# Mutating a minibinder against an ISAs1 family transposase

The target is an ISAs1 family transposase from Escherichia coli, possibly a single domain of it.

Target sequence: MELKKLMEHISIIPDYRQPWKVEHKLSDILLLTICAVISGAEGWEDIENFGETHLDFLKQYGDFENGIPVHDTIARVVSCISPAKFHECFINWMRDCHS

Starting binder: QSLSDFEFFRRSFRPFFDLLIEIFKHMRSKGEKLSESEKKRRVIRLARRVASALKAGGIEITEEELEEIADDALDELREILQ

All structures and binding effects here are computed, and would need experiments to confirm them.

Step 1. The binder takes three mutations: Arg11 to Met in helix 1, and Arg45 to Ser and Arg49 to Ala in helix 2. Arg11 touches target His98, Arg45 forms a salt bridge with target Glu42, and both helix 2 arginines hydrogen-bond to the target backbone. Probably, going by the prediction, this leaves the binder holding less tightly, so the starting design remains the incumbent, the best so far. Met11 keeps the His98 contacts, whereas Ser45 and Ala49 make no lasting contact, which suggests that the cost lies in helix 2.

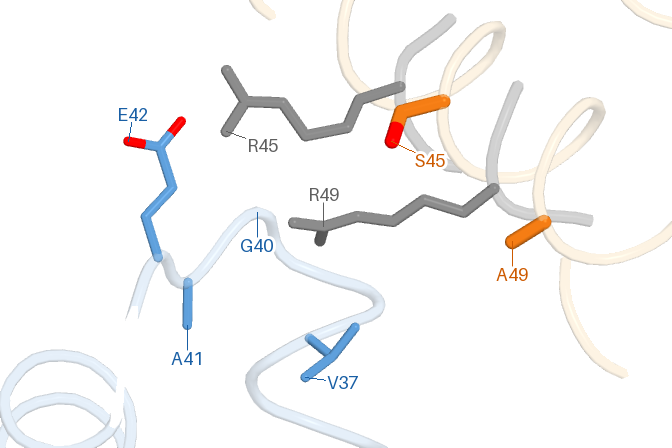
Arg49 to Ala and Arg45 to Ser, with old side chains gray, new ones orange, and target Val37, Gly40, Ala41 and Glu42 blue. These views use one predicted model apiece and draw its polar contacts as dashes; some don't hold up in repeat predictions, and the text doesn't count them.

Step 2. Pro15 to Leu changes a helix 1 residue that rests on target Trp93, Met94 and Cys97. The mutation probably makes no real difference to predicted binding, and is dropped. Leu15 keeps those partners and adds target Glu2 and His98, but binder Arg11 loses its hydrogen bond to His98. Gains and losses may simply cancel.

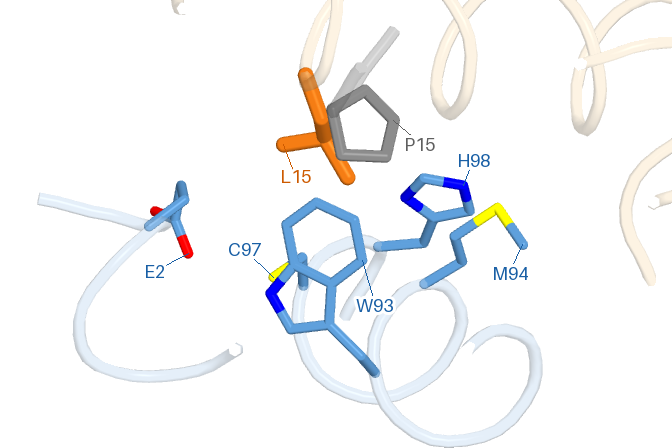
Pro15 to Leu beside target Glu2, Trp93, Met94, Cys97 and His98.

Step 3. Asp18 to Asn, Glu22 to Ala and Arg49 to Asp come together. Asp18 sits near the like charge of target Glu2, Glu22 touches target Met1, and Arg49 hydrogen-bonds to the backbone of target Val37 and Ala41. My guess from the modelling is that the set weakens binding, and the incumbent stays. All three new residues merely graze the target. Aspartate cannot donate hydrogen bonds to backbone carbonyls as arginine can, a plausible cost that is not isolated here.

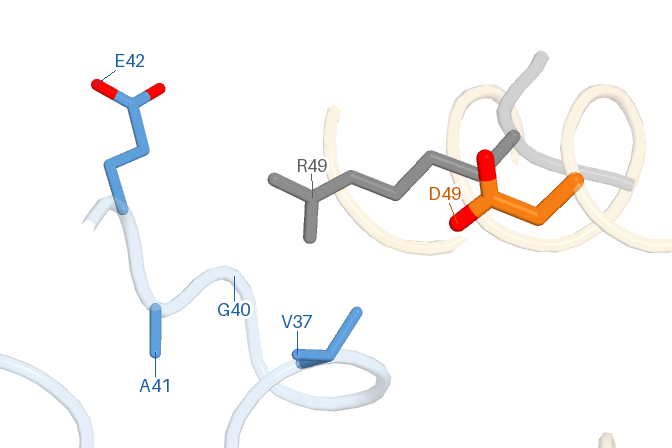
Arg49 to Asp beside target Val37, Gly40, Ala41 and Glu42.

Step 4. The mutations are Asp18 to Ser, Leu19 to Tyr and Arg45 to Ile. Asp18 neighbours target Glu2, Leu19 nestles among target Leu3, Cys35 and Ile38, and Arg45 holds target Gly40 and Glu42. Probably, as computed, the binder is left binding far less tightly, and the set is discarded. No reliable bound arrangement emerges, so there are no new contacts to read. Tyrosine may crowd a hydrophobic patch just as the salt bridge is removed.

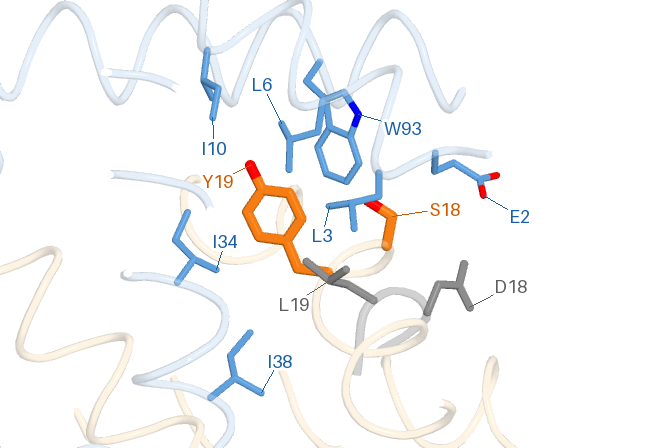
Leu19 to Tyr and Asp18 to Ser, with target residues including Glu2, Leu3, Ile38 and Trp93.

Step 5. Met27 to Glu alters a helix 1 residue that only brushes target His54. This probably improves binding, according to the prediction, and the variant becomes the incumbent. Glu27 lies against His54 and hydrogen-bonds to it, while binder Pro15 slips off target Met94. A carboxylate is a good acceptor for a histidine ring NH, so the gain likely comes from turning a glancing contact into a specific polar one.

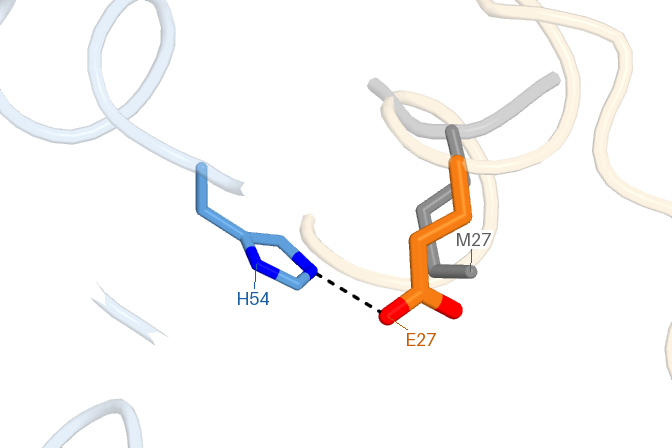
Met27 to Glu beside target His54.

Step 6. Phe16 to Leu joins Arg45 to Ser and Arg49 to Glu. Phe16, in helix 1, lies against target Ile38, Phe90, Trp93 and Met94, while the arginines hold the target between Val37 and Glu42. My reading of the prediction is that this greatly weakens binding, so the incumbent stands. The binder shifts, Leu16 retains only Phe90 and Trp93, and Ser45 and Glu49 find no stable partner. Shrinking a hydrophobic anchor while removing polar ones may leave too little to fix the binder in place.

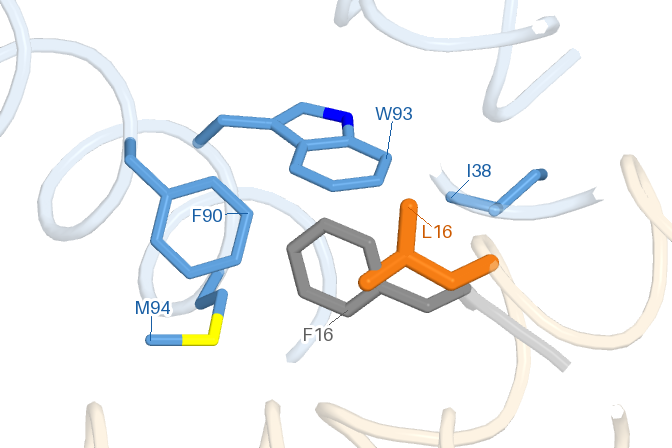
Phe16 to Leu among target Ile38, Phe90, Trp93 and Met94.

Step 7. Leu46 to Ile reshapes a helix 2 side chain that touches target Ile38. Probably, this leaves the modelled binder attached less tightly, and Leu46 is kept. Ile46 still meets Ile38, but binder Phe16 loses that contact and binder Ile23 gains it, among other adjustments. Branching closer to the backbone may disturb the surrounding packing, and it also suits a helix less well.

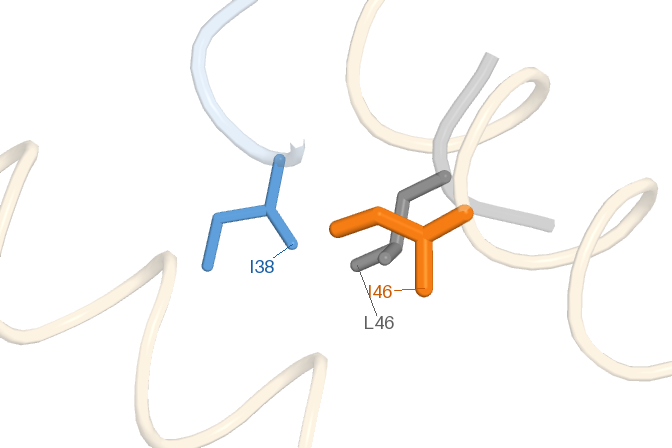
Leu46 to Ile beside target Ile38.

Step 8. This step combines Phe8 to Met, Leu19 to Ile and Arg49 to Leu. In the incumbent, Phe8 touches target His98, Leu19 meets target Leu3, Cys35 and Ile38, and Arg49 bonds to the backbone of target Val37 and Ala41. The combination probably improves computed binding, and all three mutations carry forward. Ile19 trades Cys35 for target Trp93, Met8 has no persistent contact, and Leu49 only skims Val37. Better packing at position 19 is a possible reason, though no single mutation can take the credit. The hydrogen bonds of Arg49 appear dispensable in this setting.

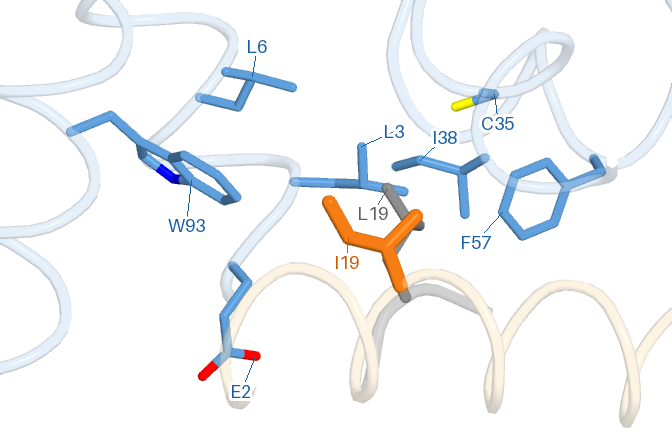
Leu19 to Ile, with target residues including Leu3, Cys35, Ile38 and Trp93.

Step 9. Ser35 to Thr adds a methyl group to a binder loop residue with no regular target partner. My guess, given the calculation, is that it leaves binding unchanged, and serine stays. Thr35 finds no partner either, as one might expect of a conservative change outside the interface.

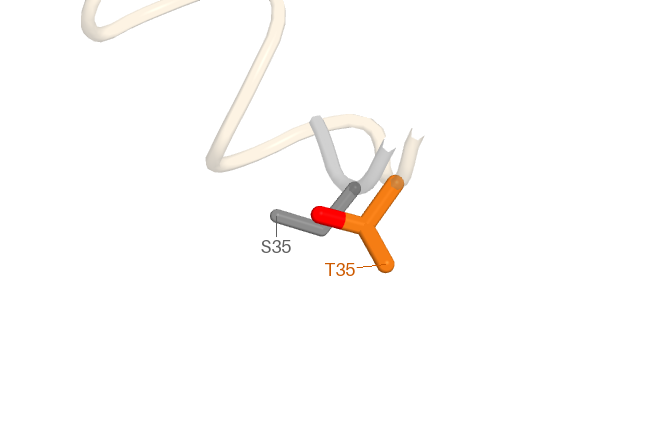
Ser35 to Thr, with no target residue close enough to draw.

Step 10. His26 to Tyr replaces a helix 1 ring that leans on target Asp56 and Phe57. Probably, by the prediction, the binder holds about as tightly as before, so the incumbent is retained. Tyr26 keeps both neighbours and also reaches target His54. Either ring seems to cover this surface adequately, and an extra contact need not bring a benefit.

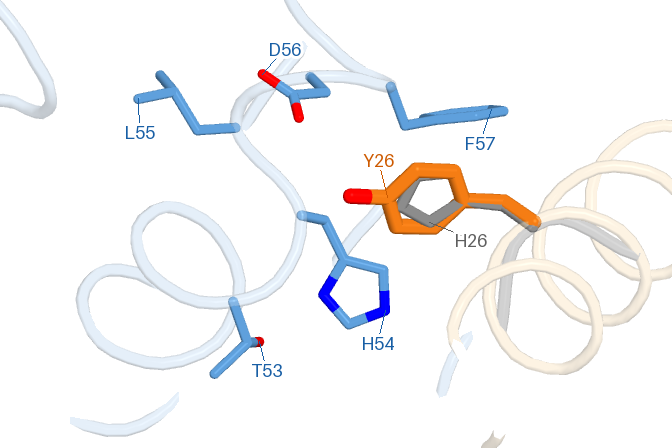
His26 to Tyr beside the target stretch from Thr53 to Phe57.

Step 11. Leu46 to Trp enlarges the helix 2 residue resting on target Ile38. This probably impairs binding severely, as modelled, and is rejected. Trp46 still touches Ile38, but binder Phe16 no longer does. The same loss accompanies isoleucine in step 7, suggesting that leucine's particular shape lets the two helices pack around Ile38 together.

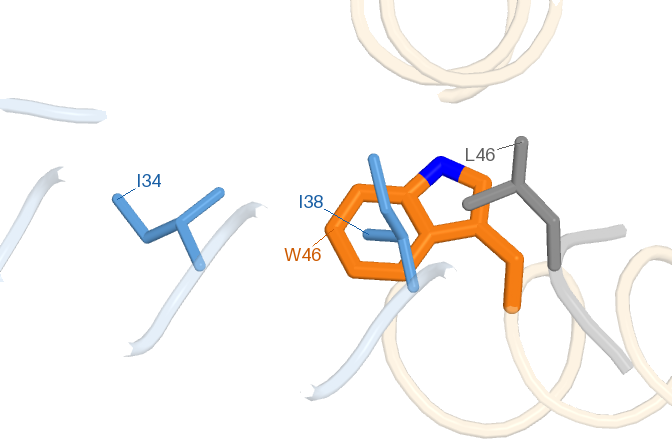
Leu46 to Trp beside target Ile34 and Ile38.

Step 12. Ile19 to Tyr comes with Arg42 to Phe and Arg45 to Ala. Ile19 contacts target Leu3, Ile38 and Trp93; from helix 2, Arg42 hydrogen-bonds to the target backbone at Ser39, and Arg45 now does so at Val37 and Ala41. My guess from the prediction is that these mutations weaken binding drastically, and none is kept. The binder cannot be placed with any certainty. As in step 4, tyrosine at 19 coincides with the loss of Arg45, so either or both could be responsible, as could Phe42.

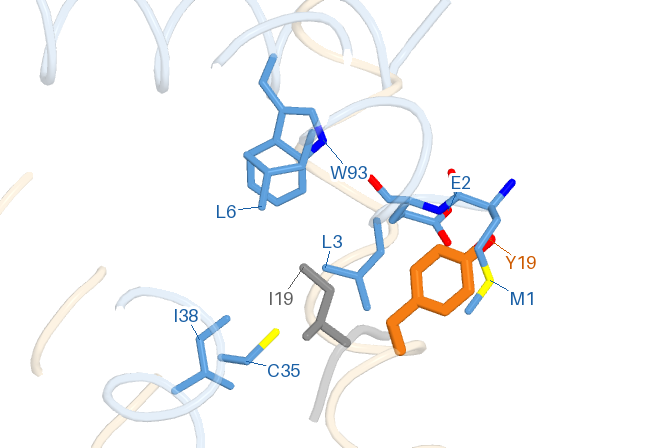
Ile19 to Tyr, laid onto the earlier design's pose, with target residues including Leu3, Cys35, Ile38 and Trp93.

Step 13. The mutations are Ser12 to Leu, His26 to Tyr and Arg45 to Lys. Ser12, in helix 1, hardly reaches target Met94 and His98, His26 rests on target Asp56 and Phe57, and Arg45 engages target Val37, Gly40 and Ala41. Probably, the trio leaves the binder gripping more tightly in the model, and this is the new incumbent. Leu12 settles against Met94, as does binder Pro15 again, and Tyr26 adds target His54. Lys45 hydrogen-bonds to the Gly40 backbone and forms a salt bridge with target Glu42. Since Tyr26 alone changes little in step 10, the gain plausibly involves Leu12, Lys45 or both.

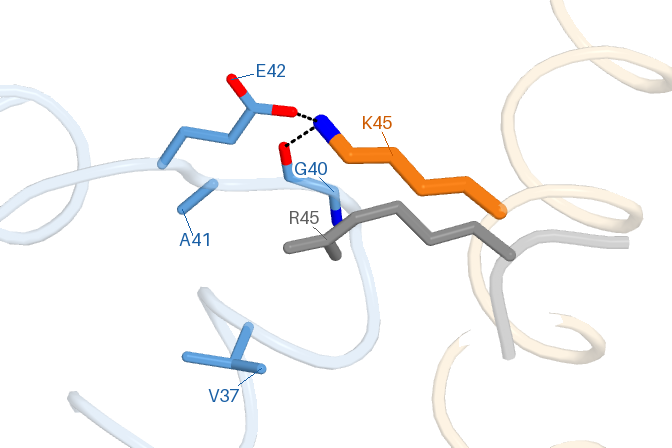
Arg45 to Lys beside target Val37, Gly40, Ala41 and Glu42.

Step 14. Ile19 to Trp, Leu20 to Asn and Tyr26 to Gln all fall in helix 1. Ile19 and Leu20 share target Ile38, Ile19 also meets target Leu3 and Trp93, and Tyr26 covers target His54, Asp56 and Phe57. The set probably impairs predicted binding by a wide margin, and the incumbent remains. With no dependable placement of the binder, contacts cannot explain why. Tryptophan may be too bulky at 19, and asparagine would put a polar amide against a hydrophobic surface.

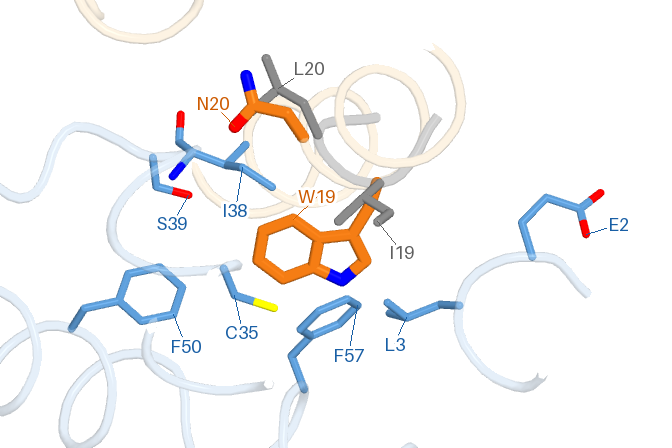
Ile19 to Trp and Leu20 to Asn, with target residues including Leu3, Cys35, Ile38 and Phe50.

Step 15. Asp18 to Asn, this time alone, removes a negative charge from helix 1 where it touches target Glu2. My guess is that binding is essentially unchanged, as the computation indicates, and Asp18 stays. Asn18 hydrogen-bonds to Glu2, which binder Ile19 now touches too. The chemistry looks favorable, but water may already screen the repulsion and compete for the new bond.

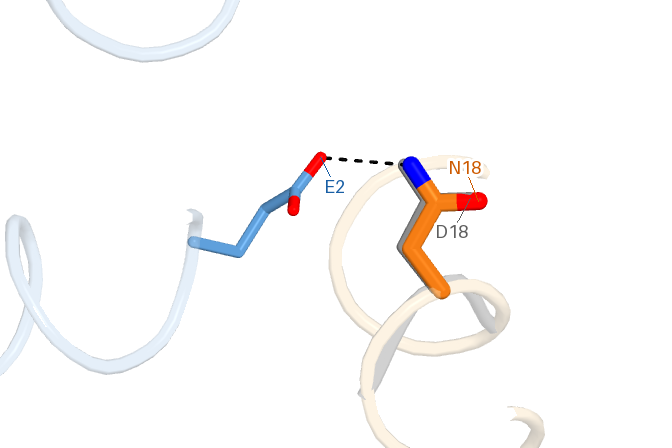
Asp18 to Asn beside target Glu2.

Step 16. Ile61 to Val trims a binder loop residue that has no sustained contact with the target. Probably, the binder is left binding just as tightly in the prediction, and the mutation is not adopted. Val61 also stays clear of the target, and the fold presumably tolerates the smaller side chain.

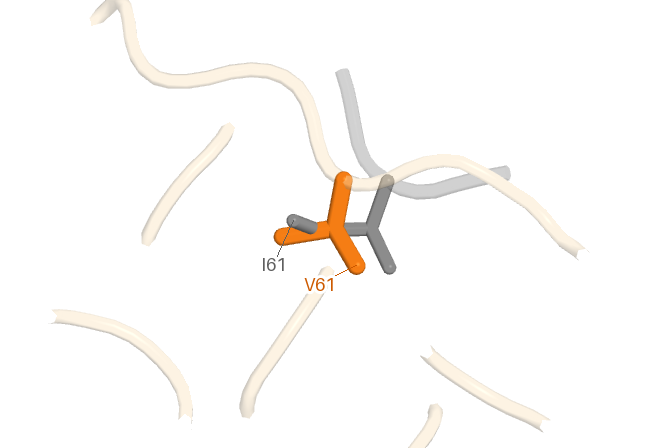
Ile61 to Val, with no target residue near enough to show.

Step 17. Phe24 to Arg changes a helix 1 residue with no consistent target contact. The mutation probably impairs modelled binding greatly, so Phe24 stays. Arg24 does not engage the target either, yet the salt bridge to target Glu42 passes from binder Lys45 to binder Arg41, and binder Pro15 leaves target Met94. Phe24 may support the binder's own core, where a charge could disturb how the helices sit, though the contacts do not establish this.

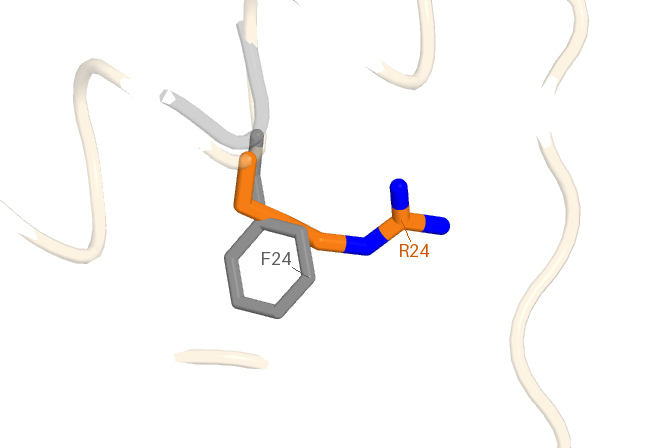
Phe24 to Arg, with no target residue within drawing range.

The best design is the incumbent from step 13, which is predicted to bind far better than the start. It carries Phe8 to Met, Ser12 to Leu, Leu19 to Ile, His26 to Tyr, Met27 to Glu, Arg45 to Lys and Arg49 to Leu.

Final binder: QSLSDFEMFRRLFRPFFDILIEIFKYERSKGEKLSESEKKRRVIKLARLVASALKAGGIEITEEELEEIADDALDELREILQ

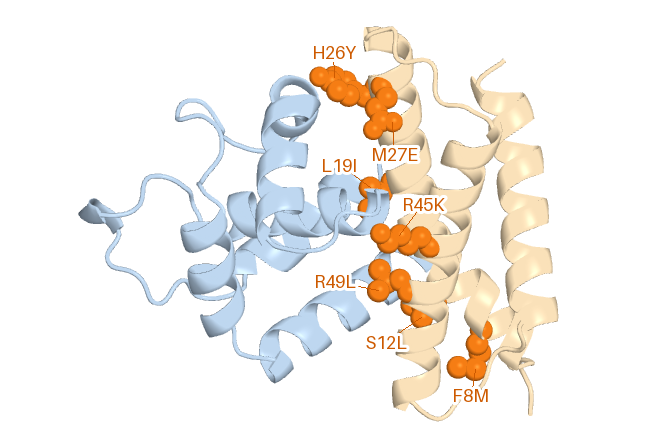
The whole final complex, with the target pale blue, the binder pale orange, and side chains that differ from the start as orange spheres.

Against this target, the predictions favor a hydrophobic face on binder helix 1. Leu12, Pro15 and Phe16 cover the target patch around Phe90, Trp93 and Met94; Phe16, Ile19 and Leu20 gather around target Ile38, joined by Leu46 from helix 2; and Ile23 meets target Cys35, Phe50 and Phe57. Medium-sized aliphatic side chains appear to suit positions 19 and 46, with leucine specifically preferred at 46.

Around that face, the predictions favor well-placed polar partners. The clearest is binder Glu27 for target His54, the only gain traced to a single mutation. Binder Lys30 pairs with target Asp56, and binder Arg42 bonds to the backbone of target Ser39. Position 45 seems to need lysine or arginine for the target loop from Gly40 to Glu42, while position 26 accepts histidine or tyrosine.

The predictions argue against isoleucine or tryptophan at binder position 46, and against arginine in place of Phe24. They also disfavor large aromatics at 19, uncharged residues at 45, acids at 49, a smaller side chain at 16 and a polar one at 20, although each of these warnings rests on mutations tested only in combination.